# Mutating a nanobody against the molybdopterin synthase sulfur carrier subunit

The target is the molybdopterin synthase sulfur carrier subunit from Planctomycetota.

Target sequence: MTTSTDELRIELVLHAVLRELAGNQVITLRLPAGTTAATAMAALVERHPALAPHAGTVAFARADAIIRPDATLREGDRIEVLPPVSGG

Starting nanobody, numbered sequentially along the chain: QVQLQESGGGLVQAGGSLRLSCVASGRISSDNLWVWFRQAPGKERKFVAAIYLGRTFYAESVKGRFTISRDNAKNTVHLQMNSLKPEDTAVYYCHSVDLRVWEQYWGKGTQVTVSS

Backbone model:
Amino acid sequence: MTTSTDELRIELVLHAVLRELAGNQVITLRLPAGTTAATAMAALVERHPALAPHAGTVAFARADAIIRPDATLREGDRIEVLPPVSGG
Amino acid sequence: QVQLQESGGGLVQAGGSLRLSCVASGRISSDNLWVWFRQAPGKERKFVAAIYLGRTFYAESVKGRFTISRDNAKNTVHLQMNSLKPEDTAVYYCHSVDLRVWEQYWGKGTQVTVSS
């Protein structure tokens, strides 16, 4: 029980081709404290490898701002993942 | 130095349409991410729509009703809002982000009020 506070629950809202390739619009991840937006995206790609071609070019929107890939996430964050290119 | 100015807000009956515009007063890179957020009274600001490198994205609650577009020659972004509902009532903010150097610009907002 003592280690569960070291993990964050993060929701990634997938747009455009990402939603189609993952099969869901919203993916919930549990990730270590200190996780960044980029690290969360990498974890998503591990679970959904078809997303890999798009992972390096996405933008991340949190409720109140566009955040950097290296921005640290917080418990309960909901992140819009915006790919600039549709899959072909 | 760069300022964003929204326009086109107002009062409209449910089912109606409005077109918001956001004009930048200085140079904005063609690669900037442009976003509309909205904030209803007493609520946190929420994502509405974005345009980035020619691609458009929408919150599920507005998909099919709102259209974001960019006039590449004019430093202008538009939000066409159709089939408006009372829950669309909010201050709409324009936001532009240079993702290379992380310069961000916000407009002051324009009020949209949708009455039944």

Every structure and binding effect described here is a computed estimate, and none has been measured.

## 1. Positions 50, 52 and 53

Three mutations in the nanobody's CDR2, alanine 50 to tyrosine, tyrosine 52 to threonine and leucine 53 to glutamate, rank worse than the starting design. Originally, Tyr52 rests against target Pro84, while Ala50 and Leu53 graze target Leu82 and Pro84, respectively. The variant has no reliable pose, so crowding, a lost ring and a new charge beside nonpolar residues are all possible causes. The starting design remains the template for further mutation.

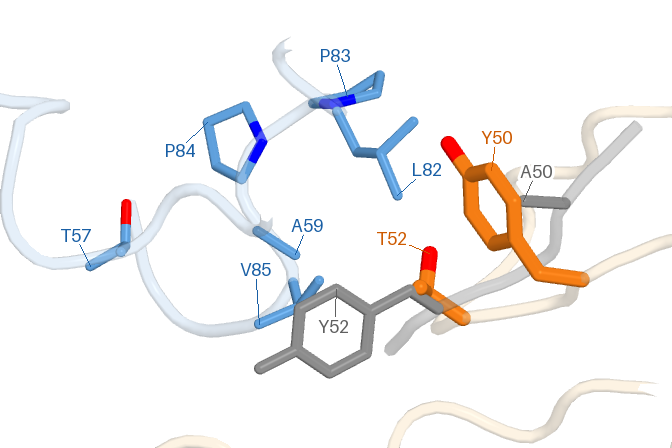
Tyrosine 52 to threonine and alanine 50 to tyrosine near target Leu82 and Pro84, with old side chains gray, new ones orange and target residues blue. Here and below, any dashes link polar atoms that lie close in one sampled model; the text goes by what most predictions agree on, which may be fewer bonds.

## 2. Positions 52 and 57

Changing tyrosine 52 to histidine and phenylalanine 57 to tyrosine is predicted to be harmless, with about the same ranking. Both CDR2 positions stay aromatic. His52 still meets target Pro84, and Tyr57 still covers target His15, Leu82 and Pro83. An added hydrogen bond from Tyr57 to the Pro83 backbone brings the pair no evident gain, and the template is unchanged.

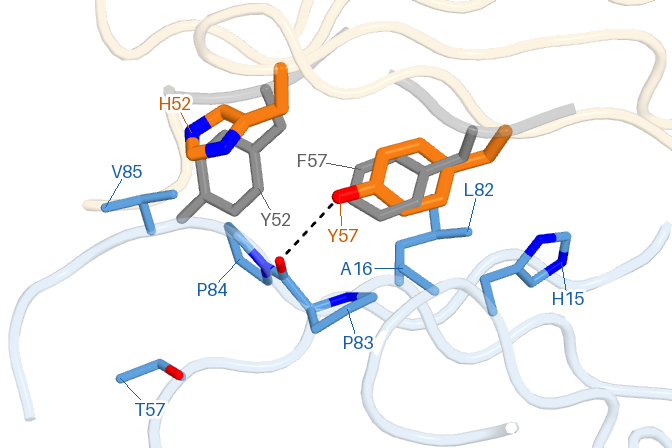
Phenylalanine 57 to tyrosine and tyrosine 52 to histidine, with target His15, Leu82, Pro83 and Pro84.

## 3. Positions 30 and 54

The calculation favors serine 30 to aspartate in CDR1 combined with glycine 54 to threonine in CDR2. Neither position touches the target consistently, before or after, so contacts do not explain the gain. An effect on loop shape is conceivable. This variant becomes the template.

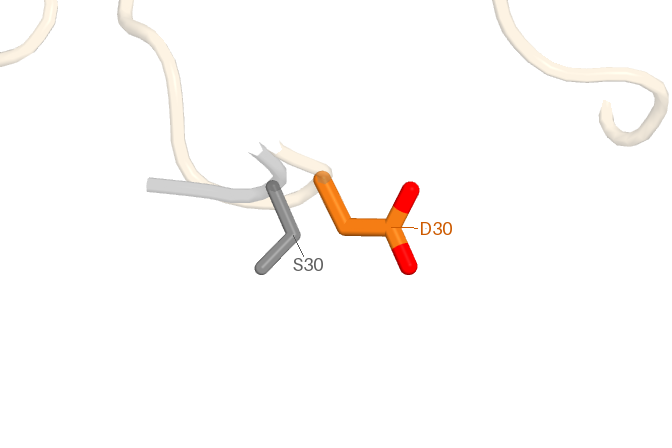
Serine 30 to aspartate, with no target residue near enough to be drawn.

## 4. Positions 33 and 102

Leucine 33 to tryptophan, together with tryptophan 102 to glutamine, is predicted to be very harmful. In the template, Leu33 of CDR1 contacts target Ile66, and Trp102 of CDR3 lies along the target loop from Ile66 to Pro69. No dependable pose emerges for the variant. Glutamine lacks the broad face of tryptophan, and a large ring may not fit at 33. Both mutations are dropped.

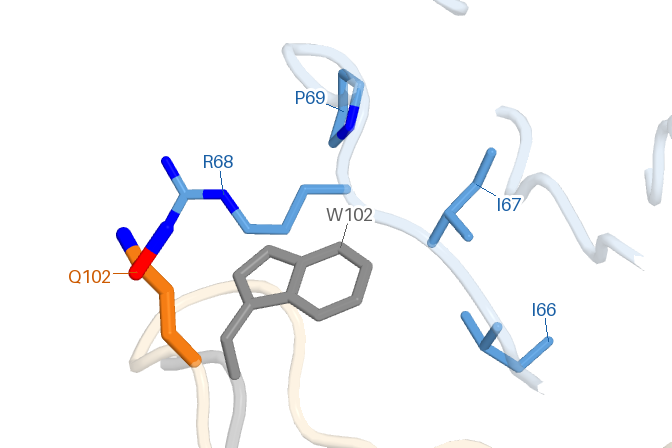
Tryptophan 102 to glutamine beside target Ile66, Ile67, Arg68 and Pro69.

## 5. Positions 55, 57 and 99

A variant with arginine 55 to lysine, phenylalanine 57 to isoleucine and leucine 99 to phenylalanine ranks worse. The template's Arg55 hydrogen-bonds to the backbone of target Pro83, whereas lysine only brushes Pro84. Ile57 retains target Leu82 and Pro83 but loses His15. In CDR3, residue 99 trades target Ala59 for Val85. Any of these shifts could contribute, and none of the mutations is kept.

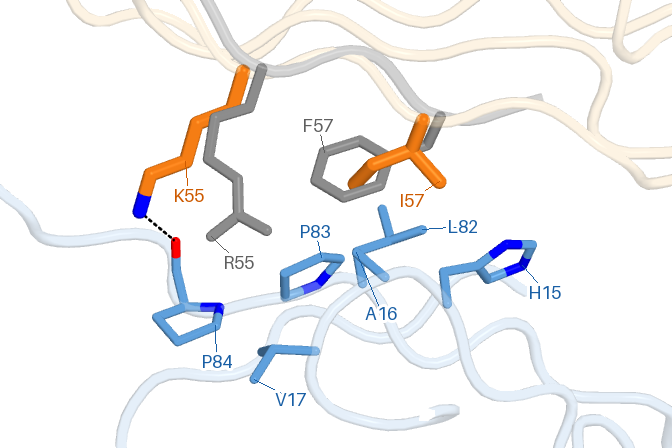
Phenylalanine 57 to isoleucine and arginine 55 to lysine near target His15, Leu82, Pro83 and Pro84.

## 6. Positions 33, 52 and 55

Leucine 33 to methionine, tyrosine 52 to histidine and arginine 55 to alanine are together predicted to be helpful. Residue 33 moves from target Ile66 to Ala59 and Leu82, nonpolar strand residues that a flexible methionine may reach more easily. His52 preserves the contacts with target Pro84 and Val85 and adds a hydrogen bond to the Val85 backbone, while Ala55 gives up the bond to Pro83.

Elsewhere, nanobody Leu53 meets target Val85, and nanobody Glu60 hydrogen-bonds to target Gln25. The credit cannot be divided among the mutations, and all three enter the template.

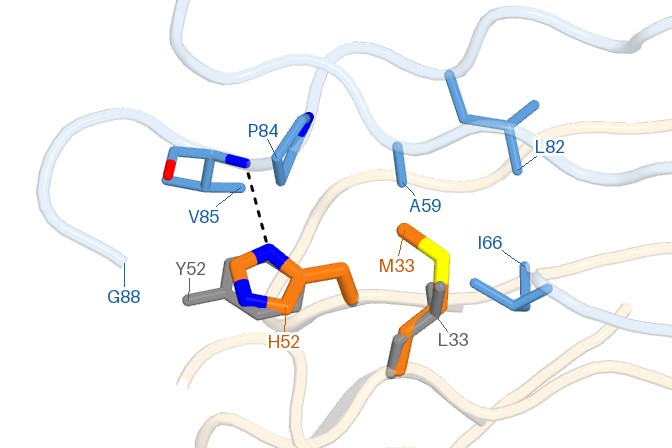
Tyrosine 52 to histidine and leucine 33 to methionine among target Ala59, Ile66, Leu82, Pro84 and Val85.

## 7. Positions 100 and 104

With arginine 100 to tyrosine and glutamine 104 to arginine, both in CDR3, the nanobody is predicted to bind better. Position 100 has no stable target contact in either form. Gln104 only skims target Ile66, but the longer arginine hydrogen-bonds to its backbone.

Nanobody His95 also bonds to that backbone and contacts target Ala65, and Met33 now reaches Ile66, although Trp106 loses its packing against target Asp64. A firmer hold on this target loop plausibly explains the gain. Both mutations are carried forward.

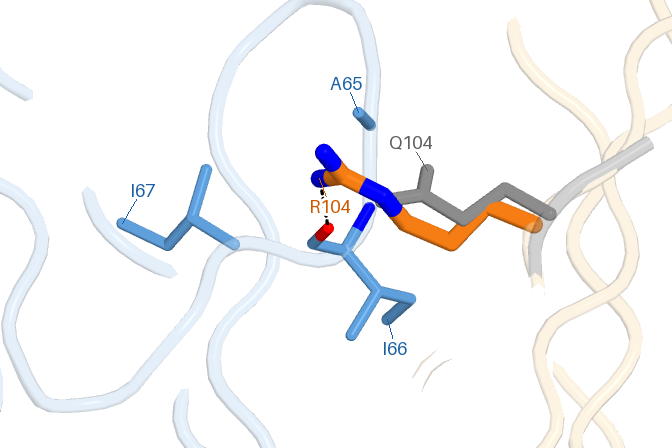
Glutamine 104 to arginine beside target Ala65, Ile66 and Ile67.

## 8. Positions 57 and 104

The calculation strongly disfavors phenylalanine 57 to valine paired with arginine 104 to glycine. Valine still touches target His15 and Leu82 but falls short of Pro83, and glycine loses the hydrogen bond to target Ile66. Nanobody His52 and Leu53 also lose contacts with the target's Pro84–Val85 segment. Both sides of the interface appear to loosen, and the template is retained.

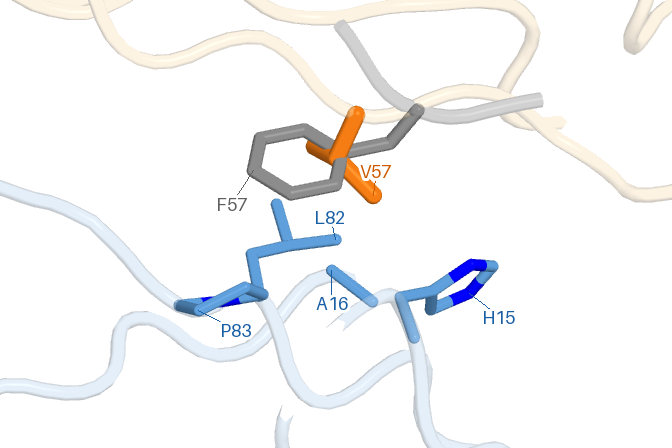
Phenylalanine 57 to valine, with target His15, Ala16, Leu82 and Pro83.

## 9. Positions 35 and 104

Valine 35 to methionine in CDR1, with arginine 104 to isoleucine, ranks far worse. Met35 contacts target Ile66 as valine did, but Ile104 has no side-chain donor for the backbone hydrogen bond. Nanobody Met33 and His95 lose packing against the same loop, and the bond to the target Asp64 backbone passes from framework Trp106 to Arg45. A hydrophobic side chain seems a poor substitute for Arg104, though Met35 may share the blame. Neither is adopted.

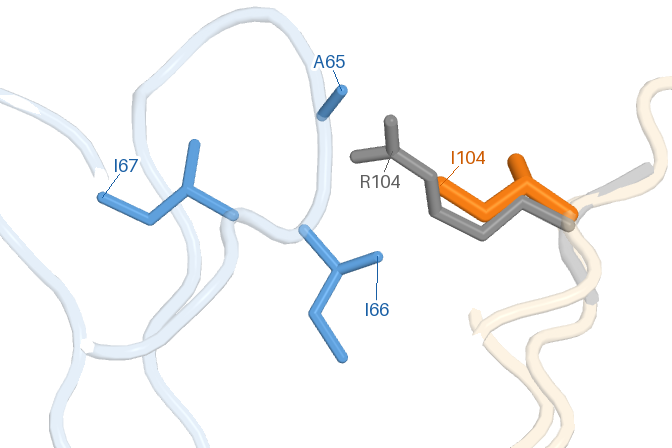
Arginine 104 to isoleucine next to target Ala65, Ile66 and Ile67.

## 10. Positions 54, 57 and 58

Predicted binding is much worse after threonine 54 to proline, phenylalanine 57 to isoleucine and tyrosine 58 to arginine. Local changes are modest: Pro54 reaches target Gly88, Ile57 keeps the phenylalanine's partners, and residue 58 stays at the margin of target His15. However, nanobody Leu53 leaves target Val85, and His95 disengages from target Ala65 and Ile66. A reshaped CDR2 may shift the whole nanobody. The template stands.

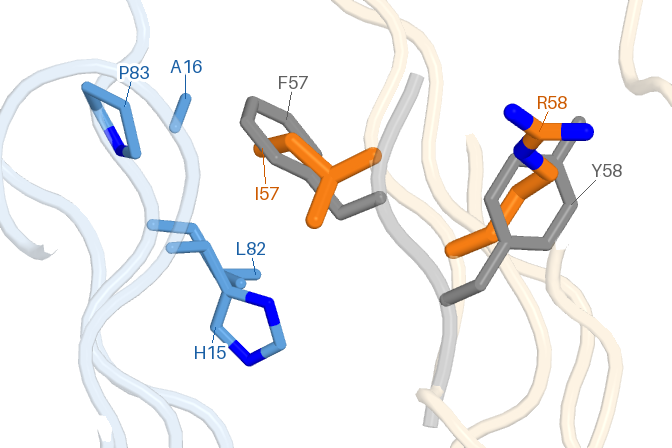
Phenylalanine 57 to isoleucine and tyrosine 58 to arginine near target His15, Leu82 and Pro83.

## 11. Positions 33 and 52

Methionine 33 to glutamine plus histidine 52 to asparagine is predicted to be severely harmful. The template's Met33 spans target Ala59, Ile66 and Leu82, and His52 sits against target Pro84 and Val85. The variant cannot be placed with confidence. These nonpolar surfaces probably suit a thioether and a ring better than two amides, and the pair is discarded.

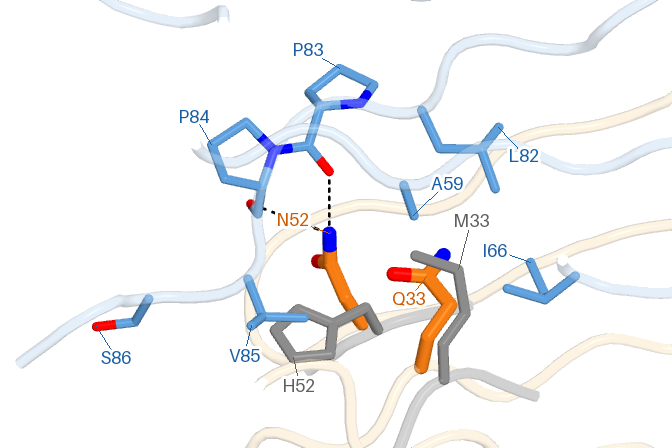
Methionine 33 to glutamine and histidine 52 to asparagine, with target Ala59, Ile66, Leu82, Pro84 and Val85.

## 12. Positions 57 and 97

Phenylalanine 57 to methionine and valine 97 to leucine together rank far below the template. Phe57 had covered target His15, Leu82 and Pro83, and Val97 in CDR3 had touched target Ile66. The variant's pose is uncertain. Both replacements are hydrophobic, so shape may be the difficulty: one removes a flat ring and the other adds bulk. Neither is kept.

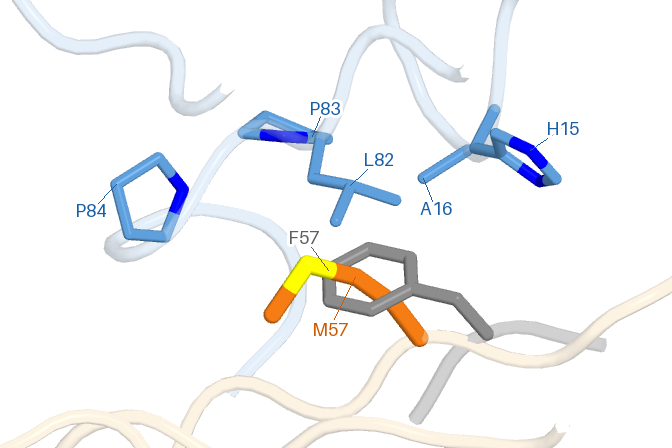
Phenylalanine 57 to methionine near target His15, Leu82, Pro83 and Pro84.

## 13. Positions 33 and 55

Returning methionine 33 to leucine while changing alanine 55 to glutamate is disfavored by the calculation. Leucine holds target Ile66 but loses Ala59 and Leu82, consistent with methionine having the more useful reach. Glu55 brings a charge to the fringe of target Pro83 and Val85, neither of which can balance it. Nanobody Phe57 also shifts from target His15 toward Pro84. The template keeps Met33 and Ala55.

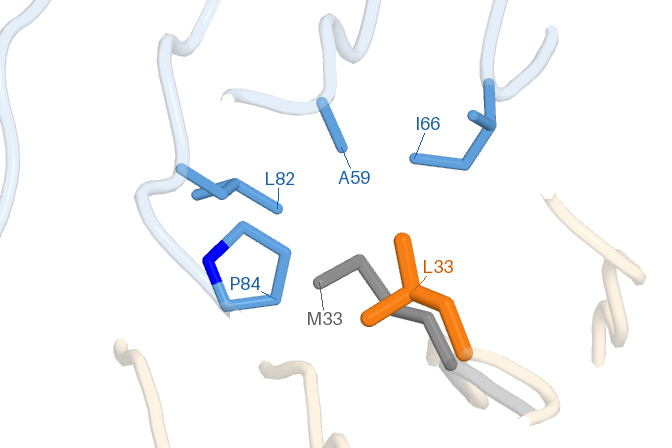
Methionine 33 to leucine among target Ala59, Ile66, Leu82 and Pro84.

## 14. Positions 35 and 97

The combination of valine 35 to threonine and valine 97 to leucine is predicted to bind much worse. Both valines adjoin target Ile66, and no trustworthy pose remains after their replacement. Threonine puts a hydroxyl at a nonpolar contact. Leu97, shared with variant 12, may overfill the space, although it is never tested alone. The template does not change.

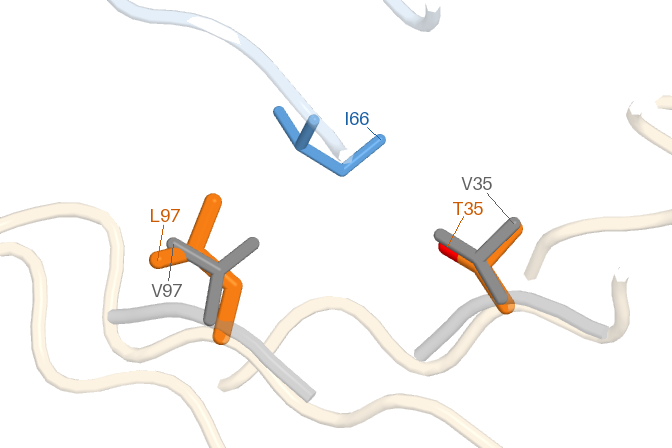
Valine 97 to leucine and valine 35 to threonine around target Ile66.

## 15. Positions 97 and 99

Valine 97 to alanine with leucine 99 to phenylalanine ranks far worse. Ala97 still touches target Ile66, but residue 99 moves from target Ala59 to Thr57. Nanobody Met33 also loses Ala59, and Trp102 loses target Ile66 and Ile67. A few new contacts, including nanobody Val101 with target Arg68, do not make up for this. Phe99, also present in variant 5, may displace CDR3. The pair is set aside.

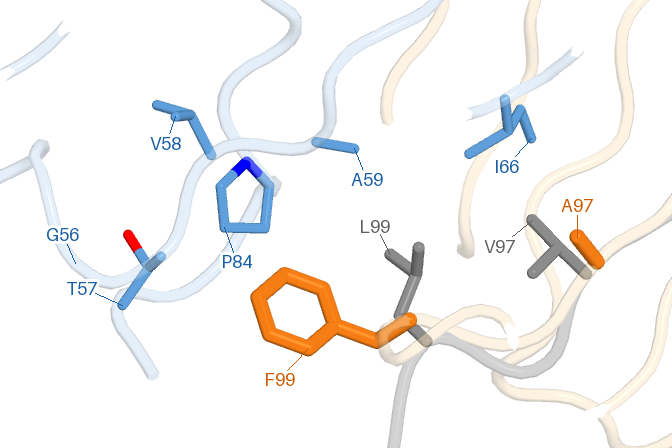
Leucine 99 to phenylalanine and valine 97 to alanine, with target Thr57, Ala59, Ile66 and Pro84.

## 16. Positions 50 and 104

Alanine 50 to proline and arginine 104 to alanine are strongly disfavored as a pair. Residue 50 remains at the edge of target Leu82, while Ala104 no longer reaches target Ile66. Nanobody His52, Leu53 and His95 lose packing against target Pro84, Val85 and Ala65, respectively. Proline may strain the backbone, but the result also echoes variants 8 and 9, which remove Arg104. The template is kept.

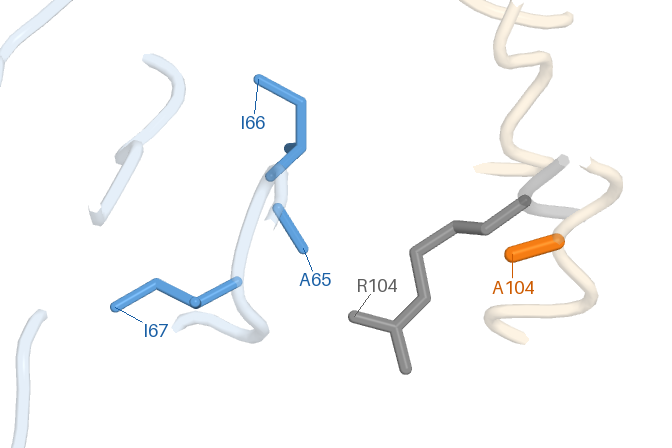
Arginine 104 to alanine alongside target Ala65, Ile66 and Ile67.

## 17. Positions 57 and 102

A large predicted loss follows phenylalanine 57 to tyrosine with tryptophan 102 to methionine. Tyr57 keeps the ring's contacts and again bonds to the target Pro83 backbone. Met102 follows target Ile66 through Arg68 but misses Pro69, and nanobody Met33 loses Ile66. Since Tyr57 is tolerated in variant 2, the missing tryptophan is the likelier cause. Neither mutation is retained.

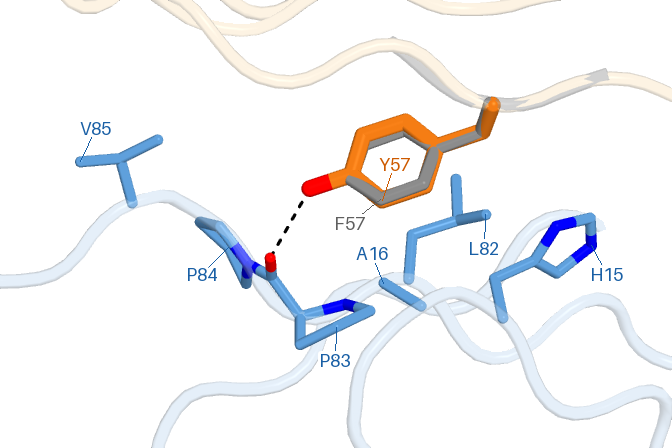
Phenylalanine 57 to tyrosine near target His15, Leu82 and Pro83.

## 18. Positions 53 and 97

Leucine 53 to isoleucine together with valine 97 to alanine ranks better. Each keeps its partner, target Val85 for residue 53 and target Ile66 for residue 97, and nanobody Met33 gains target Pro84. The smaller alanine or the differently branched isoleucine may let the surfaces settle closer. The success of Ala97 here also points toward Phe99 as the problem in variant 15. This variant becomes the template.

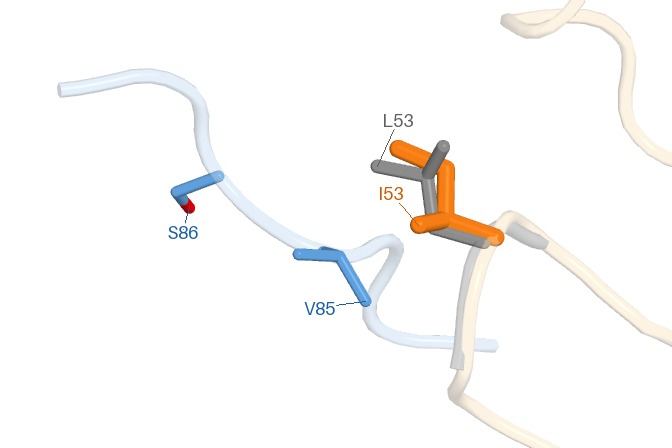
Leucine 53 to isoleucine beside target Val85 and Ser86.

## 19. Positions 53 and 97

Enlarging isoleucine 53 to tryptophan and alanine 97 to methionine is predicted to be very harmful. The template residues fit against target Val85 and Ile66, respectively, whereas the variant has no convincing pose. Crowding is a reasonable inference, particularly at 97, where leucine also accompanies an uncertain pose. Both mutations are rejected.

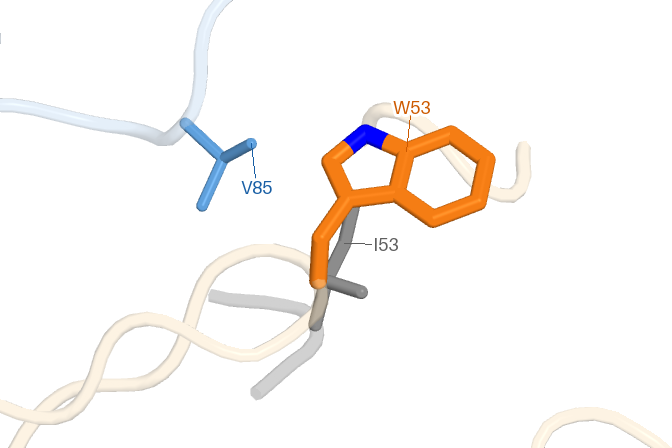
Isoleucine 53 to tryptophan next to target Val85.

## What the target asks of a binder

Variant 18 is the best design and ranks far above the start, with a confidently predicted interface. It carries Asp30, Met33, His52, Ile53, Thr54, Ala55, Ala97, Tyr100 and Arg104.

Final sequence: QVQLQESGGGLVQAGGSLRLSCVASGRISDDNMWVWFRQAPGKERKFVAAIHITATFYAESVKGRFTISRDNAKNTVHLQMNSLKPEDTAVYYCHSADLYVWERYWGKGTQVTVSS

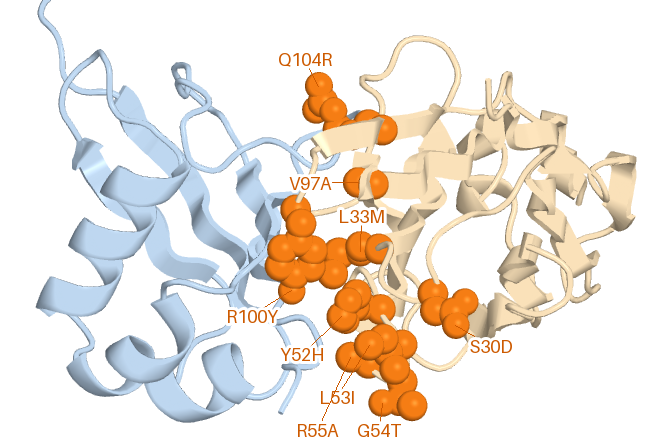
The final complex, with the target pale blue, the nanobody pale orange and the side chains that differ from the start as orange spheres.

The predictions favor a binder that holds two neighboring parts of the target. At the target's Asp64–Pro69 loop, they favor compact nonpolar side chains at nanobody positions 35 and 97 against Ile66, and a broad tryptophan at 102 extending to Pro69. Nanobody His95, Arg104 and Trp106 supply hydrogen bonds to the loop's backbone, while framework Phe37 and Arg45 lie against target Ala63 and Asp64.

Around the target's Leu82–Val85 segment and adjacent His15, the preferred nanobody residues are an aromatic ring at 57, a histidine at 52 that bonds to the Val85 backbone, and an aliphatic side chain at 53, with framework Phe47 alongside. A flexible, nonpolar Met33 links the two regions, and Leu99 helps it cover target Ala59 and Pro84. At the periphery, nanobody Glu60 forms a salt bridge with target Arg19.

The calculation disfavors variants with anything larger than valine at 97, phenylalanine at 99, polar replacements at 33 or 35, no ring at 52, 57 or 102, or a small or nonpolar residue in place of Arg104. Because every variant combines mutations, these preferences are inferences, firmest where several variants agree.